Scientist: The target is a bacterial baseplate J/gp47 family protein, possibly a single domain of it: DAVRPVGSTFGVFAPVLVTANEAMATTTASGYKHAAIVALVQAAVQSYINGLVIGQTLPYTKLSQLAYGASPAVTNVTGITLNGGTADLTATNQQVIKAGTISVT

The starting nanobody, numbered sequentially along its chain, is: QVQLVESGGGLVRTGGSLRLSCAASGSMLAGLPVKWYRQAPGLQREWIATISVEGEAEYASSVEGRFTGSRENEETVYLYLNNLEPEDTAVYYCEVYLYFLKRNYWGQGTQVTVSS

Co-folded model of the target and the binder:
């Protein structure tokens, strides 16, 4: 389990964090409480983003997929932004993307 | 991070009652069916109830008529355990399916002990 703590390369294994801030608006099917569905969408987006590995891109359009996949009660998604725009968020082999502000209304 | 918490267990005499609670972060449980299971020592987990989003409940035959599931607010799902018997002694779990993770989640459980 323990590897010898030798080497000038120890710091190479600590990636730089790239923060993903996203916003979106959702609509909810009748019969469901909107706040509950918003909470599920927020959890889905946050879970996916924080599960990304070093070097993995967060495609802008994935945010839409995540919203619809959070619950069958999500009927529409609009106004999606990723760090204020619509570009994919990339990471180098020294970077990992992590969730920042996950805003869902 | 999704976290489910069961509470409300304890020690009661035969014939007694308890109210179990299931909660998650925020109000997401209001949008999910909730299942209750229990596990007695040495046995497999046993499904005992499902409470739909609308609040309708199904029960296993072993508990029907004695246990009642309900949704009384937007954050918590309850299971009322009445006319408890020693055979109801178990750790009780609530469970949800999360579509975005494609798996079931349940908490640490809450112990119910029914004495003779």
């Amino acid at each position: 389990d323990a590897v010898r703590p030798v080497g000038s390369t120890f710091g190479v294994f600590a990636p730089v964090l790239v923060t993903a801030n996203e916003a979106m608006a959702t609509t909810t099917a009748s019969g469901y409480k909107h706040a509950a569905i918003v909470a599920l969408v927020q959890a889905a987006v946050q879970s996916y983003i924080n599960g990304l590995v070093i070097g993995q891109t967060l495609p802008y359009t994935k945010l839409s997929q995540l919203a619809y996949g959070a619950s069958p009660a999500v009927t529409n998604v609009t106004g999606i932004t990723l760090n204020g725009g619509t570009a994919d968020l990339t990471a180098t082999n020294q970077q990992v993307i992590k969730a920042g502000t996950i805003s869902v209304t | 991070q999704v976290q489910l918490v069961e509470s409300g267990g304890g020690l009661v005499r035969t014939g007694g009652s308890l109210r179990l609670s299931c909660a998650a972060s925020g109000s997401m449980l209001a949008g999910l069916p909730v299942k209750w299971y229990r596990q007695a020592p040495g046995l497999q987990r046993e499904w005992i109830a499902t409470i739909s989003v609308e609040g309708e409940a199904e029960y296993a035959s072993s508990v029907e008529g004695r246990f009642t599931g309900s949704r009384e607010n937007e954050e918590t799902v309850y299971l009322y355990l009445n006319n408890l018997e020693p055979e109801d002694t178990a750790v009780y779990y609530c469970e949800v399916y999360l579509y975005f993770l494609k798996r079931n989640y349940w908490g640490q459980g809450t112990q119910v002990t029914v004495s003779s």

All structures and binding outcomes here are computational estimates, and none has been measured.

What does S27P do in the binder's CDR1?

Colleague: Predicted affinity rises, and this becomes the template, the best design so far. Serine only grazes the target's helical A35, A36 and A39, whereas proline rests against them, and binder M28 now reaches A39 too. A compact nonpolar ring probably suits this alanine surface and may steady the loop.

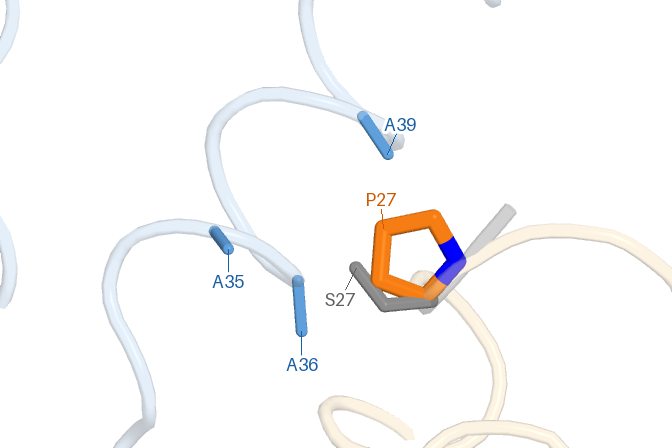
S27P beside target A35, A36 and A39, with the old side chain gray, the new one orange and target residues blue. These views use one predicted model apiece and draw its polar contacts as dashes; the description keeps to bonds found in a majority of the models.

Scientist: And G31D/L32A in CDR1, with E54G in CDR2?

Colleague: The calculation strongly disfavors it and finds no reliable pose. In the template, G31 skims target Y32, A36, I37 and L40, binder L32 leans on L40, and E54 has no consistent partner. Burying a charge or shortening the leucine could each be costly.

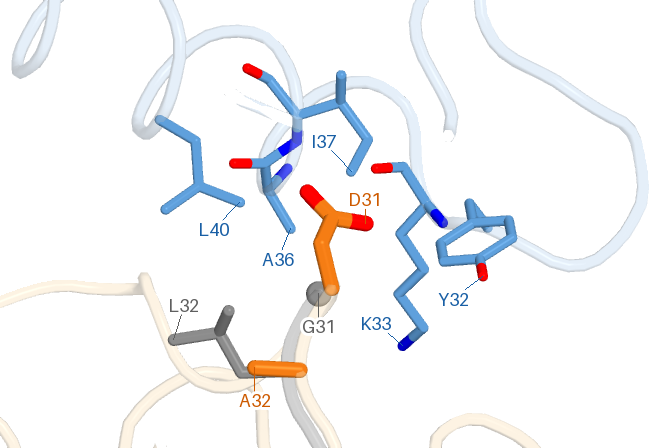
G31D/L32A laid onto the template's pose, near target Y32, A36, I37 and L40.

Scientist: What about P27V/L32F/V53I?

Colleague: It is far less likely to bind, by the model, and its placement is uncertain. These substitutions alter the contacts with the target's alanine patch, L40 and Y32, respectively. All are hydrophobic, so shape may be the problem.

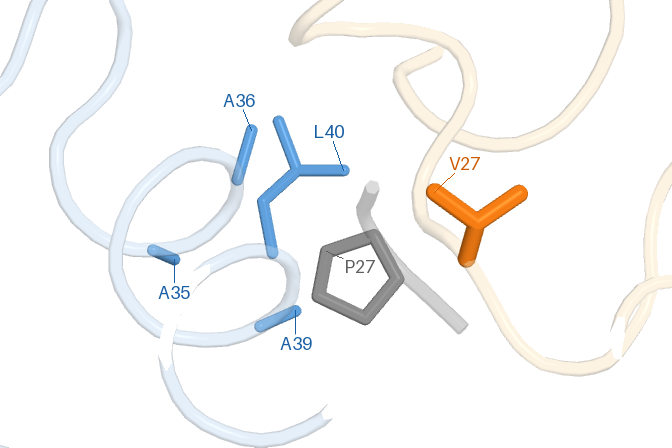
P27V laid onto the template's pose, near target A35, A36, A39 and L40.

Scientist: How does P27A fare alongside Y99K/F100I in CDR3?

Colleague: It underperforms in silico, so P27 stays. Alanine holds only target A36, and lysine loses the tyrosine's contacts with A70, S71 and P72. The pose shifts, and position 100 trades target A43, A44 and S47 for L66 and G69. Binder M28 gains A43 and L101 gains Y48, while V53 leaves Y32. The losses apparently outweigh the gains.

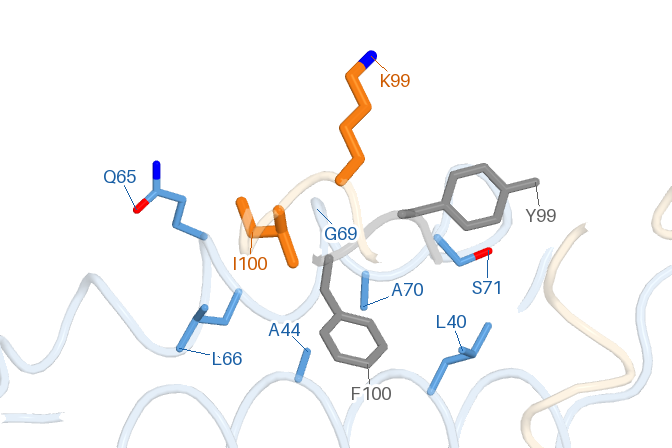
F100I/Y99K, with target L40, A44, L66, G69 and A70.

Scientist: And P27E/Y99M/F100W?

Colleague: The calculation favors it, making it the new template. Glutamate merely brushes target A35 and A36, but methionine keeps the tyrosine's partners and adds G69, while tryptophan spans L40, A43, A44 and A70. Nonpolar packing by CDR3 may compensate for a looser CDR1, though no substitution is isolated.

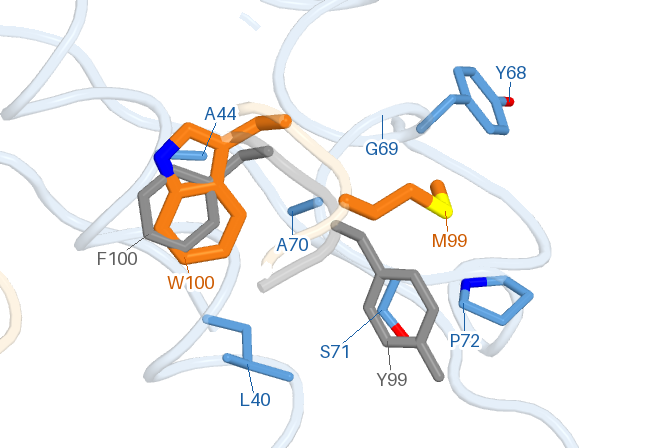
F100W/Y99M, with target L40, A44, G69, A70 and P72.

Scientist: What does G31R do on that template?

Colleague: Predicted affinity falls sharply, and no dependable pose remains. Glycine lies close to target A36, I37 and L40, a nonpolar spot that probably accommodates a long, charged side chain poorly.

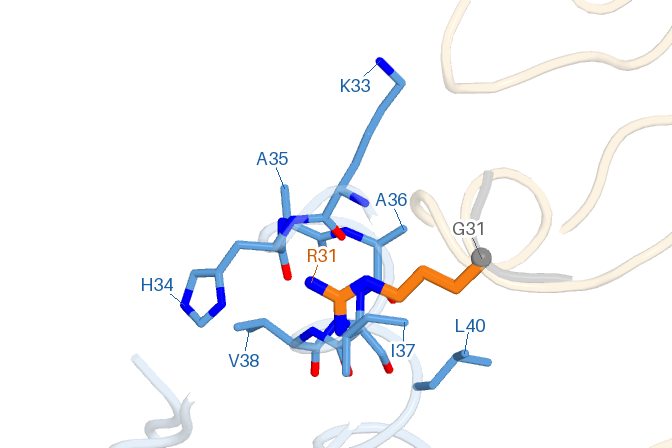
G31R laid onto the template's pose, near target A36, I37 and L40.

Scientist: What happens with E27Y/L32Y/W100H?

Colleague: It underperforms badly in silico, with no trustworthy pose. Both packing partners of target L40 at positions 32 and 100 become more polar, which might matter, and the light contact at 27 receives a bulky ring.

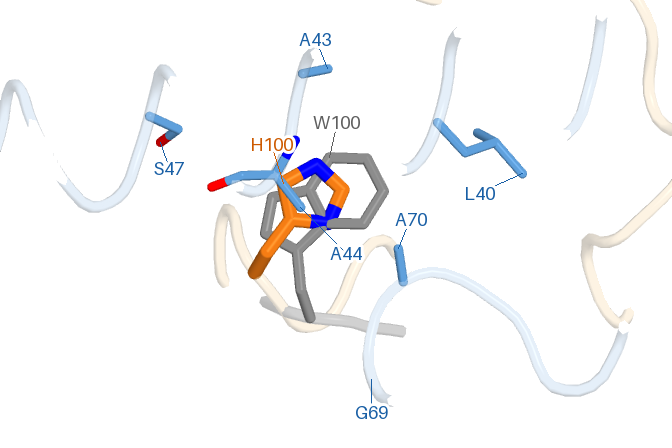
W100H, with target L40, A43, A44 and A70.

Scientist: And A30G/G31V/M99L?

Colleague: The model makes binding much less likely and cannot place the binder convincingly. A30 loses the methyl group beside target A36, a branched side chain enters position 31, and the flexible methionine along target G69 to P72 is replaced. Any of these could contribute.

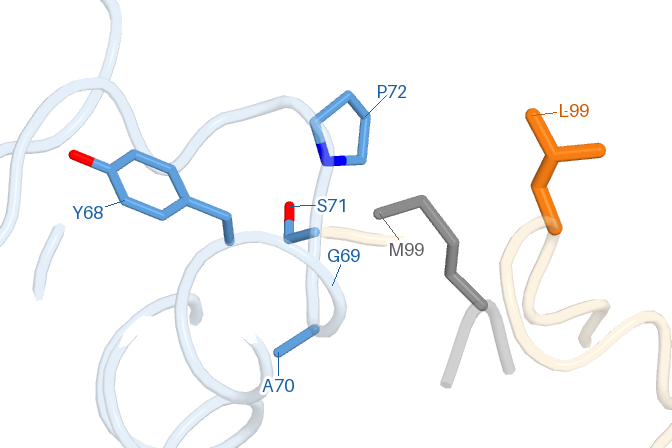
M99L laid onto the template's pose, near target G69, A70, S71 and P72.

Scientist: What if the substitutions all sit in CDR1, as in E27D/A30V/G31L?

Colleague: That is heavily disfavored by the calculation, with no settled pose. All three template residues lightly touch target A36, so enlarging 30 and 31 together may crowd the loop against the helix.

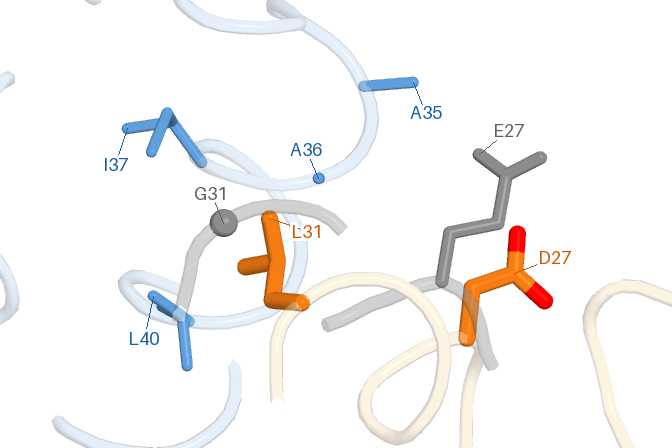
G31L/E27D, with target A35, A36, I37 and L40.

Scientist: How about A30E/G31W/W100L?

Colleague: Predicted affinity drops steeply, and the pose is again unresolved. The step puts charge and bulk near target A36 while removing the broad ring over L40, A43, A44 and A70. Their effects cannot be separated.

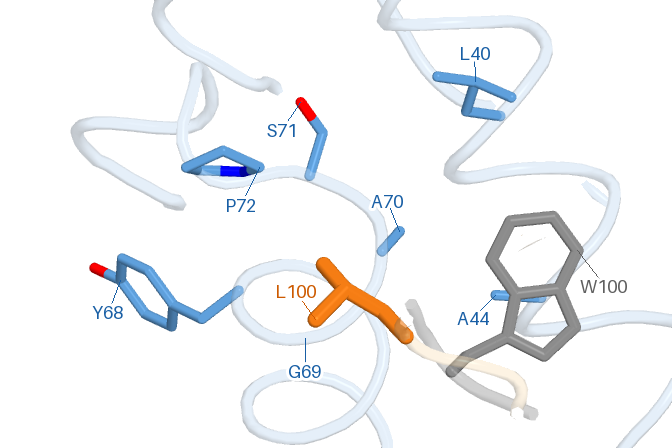
W100L, with target L40, A44, G69 and A70.

Scientist: What does G31A do alone?

Colleague: It is less likely to bind, by the model, although a pose survives. Alanine settles against target A36 and L40, which glycine only skims. The contacts don't explain the decline.

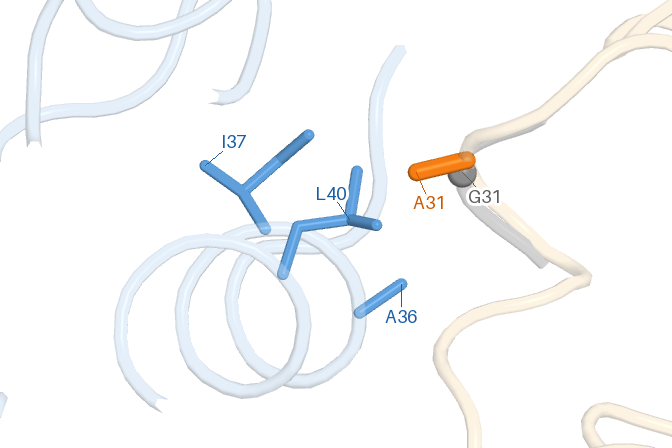
G31A beside target A36, I37 and L40.

Scientist: And L101I in CDR3?

Colleague: Predicted affinity is essentially unchanged, so the template keeps leucine. Neither side chain makes lasting contact with the target in this pose.

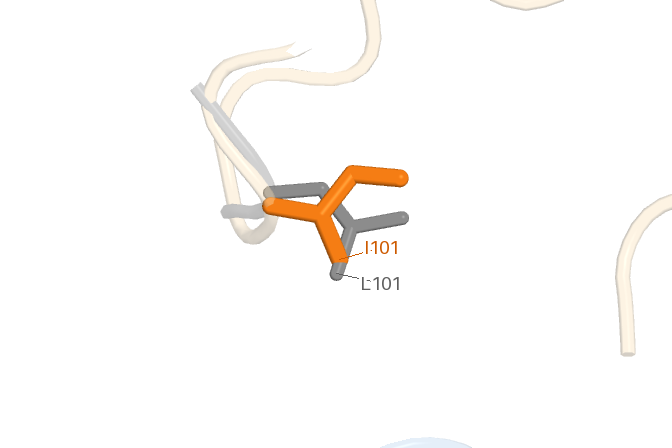
L101I, with no target residue near enough to be drawn.

Scientist: What comes of M28L/L32P/V53L?

Colleague: It performs far worse in silico and yields no credible pose. Binder M28 and L32 both lie against target L40, and V53 against target Y32. Proline could distort CDR1, though either leucine might also fit poorly.

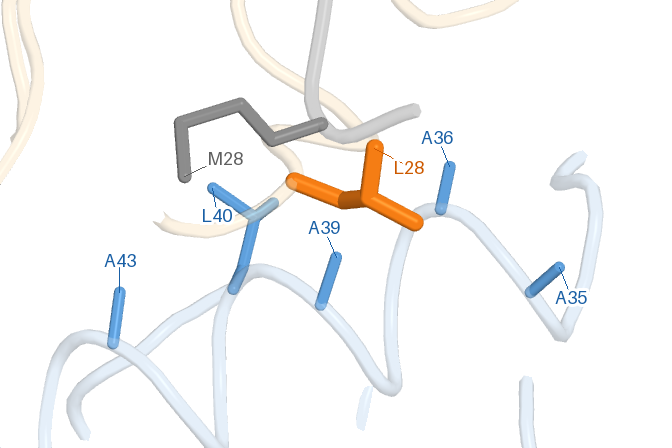
M28L laid onto the template's pose, near target A36, A39, L40 and A43.

Scientist: And W100V by itself?

Colleague: The calculation disfavors it. The pose shifts, with valine keeping target A70 but exchanging L40, A43 and A44 for L66 and G69. Binder E27 firms up against A36, M28 gains A43 and L101 gains Y48, while M99 loses G69, A70 and S71. The new arrangement seemingly fails to repay the lost packing.

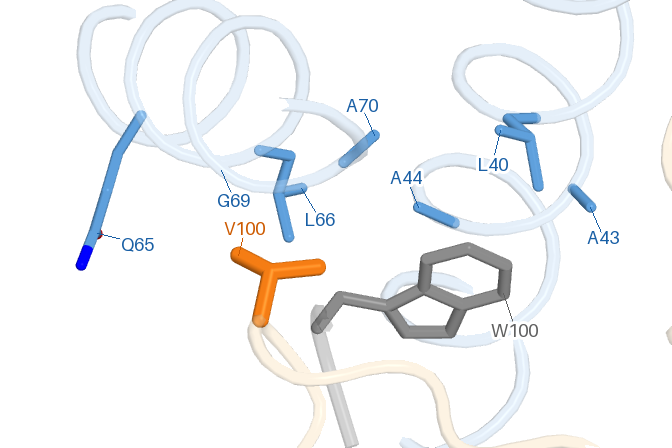
W100V, with target L40, A43, A44, L66, G69 and A70.

Scientist: What about G31M?

Colleague: Binding becomes far less likely, by the model, and no clear pose emerges. Methionine is nonpolar like the neighboring target A36, I37 and L40, so limited room in this template is the likelier cause.

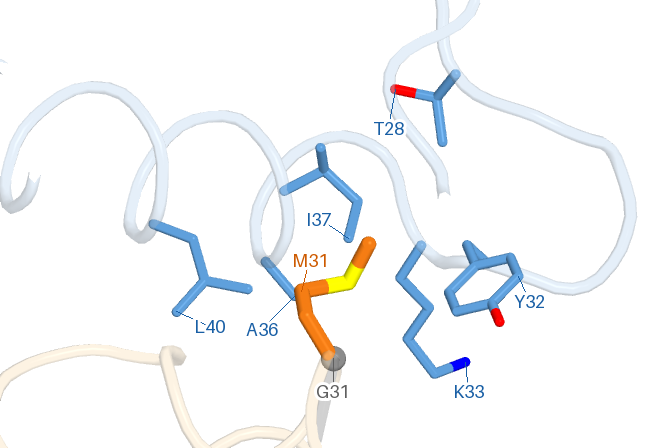
G31M laid onto the template's pose, near target Y32, A36, I37 and L40.

Scientist: And the combination E27P/G31A/W100V?

Colleague: It outperforms the template in silico and replaces it, even though G31A and W100V each underperform alone. Proline again covers target A35, A36 and A39, alanine meets A36 and L40, and valine sits on L66, G69 and A70. Binder M28 gains A43, L98 gains L40, and Q1 forms a backbone hydrogen bond to S47, while M99 lets go of G69, A70 and S71. The substitutions may suit one shared arrangement, but proline's own share is unknown.

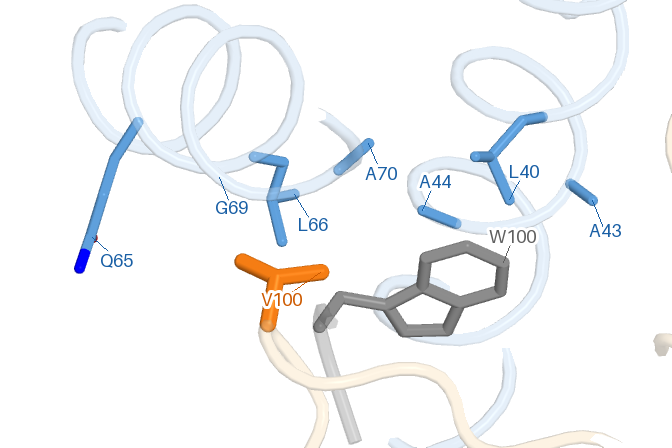
W100V within the combined step, with target L40, L66, G69 and A70.

Scientist: From there, what does M28W/A31L/V100I do?

Colleague: Predicted affinity falls, so the template stands. Leucine adds target I37, isoleucine adds Q65, and binder V2 reaches A43. However, tryptophan gives up A43, binder P27 loses A35, L32 loses L40, and Q1's hydrogen bond disappears. The added bulk may displace neighboring contacts. Leucine at 31 is compatible with a pose here, so the room available probably depends on context.

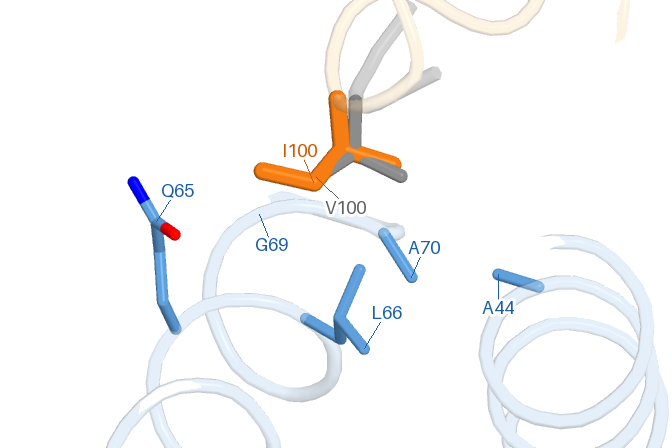
V100I, with target Q65, L66, G69 and A70.

Scientist: Which design comes out best overall?

Colleague: The one carrying S27P/G31A/Y99M/F100V, which has a confidently modelled interface and is predicted to bind far better than the start: QVQLVESGGGLVRTGGSLRLSCAASGPMLAALPVKWYRQAPGLQREWIATISVEGEAEYASSVEGRFTGSRENEETVYLYLNNLEPEDTAVYYCEVYLMVLKRNYWGQGTQVTVSS

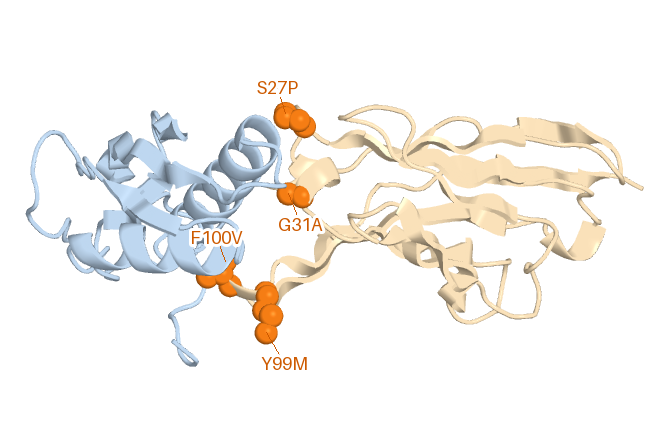
The final complex, with the target pale blue, the binder pale orange and side chains that differ from the start as orange spheres.

Scientist: So what does this target want from a binder?

Colleague: The predictions favor close, nonpolar packing against its helices. In CDR1, that means proline at 27 over target A35, A36 and A39, methionine at 28 across A39, L40 and A43, and leucine at 32 on L40. Position 31 does best small, with glycine or alanine depending on the other substitutions.

In CDR3, the predictions favor a hydrophobic residue at 100: tryptophan toward target L40, A43 and A44, or, in the best design, valine toward L66, G69 and A70, accompanied by P27 and A31. Binder L98 on target L40 and A44, L101 on Y48, and Q1's backbone hydrogen bond to S47 complete that interface.

They argue against charge or bulk at 31, and against replacing M28 or L32, although those two only change in combined steps. They also caution against judging a substitution by added contacts or by its effect alone, since its value here can depend on the rest of the binder.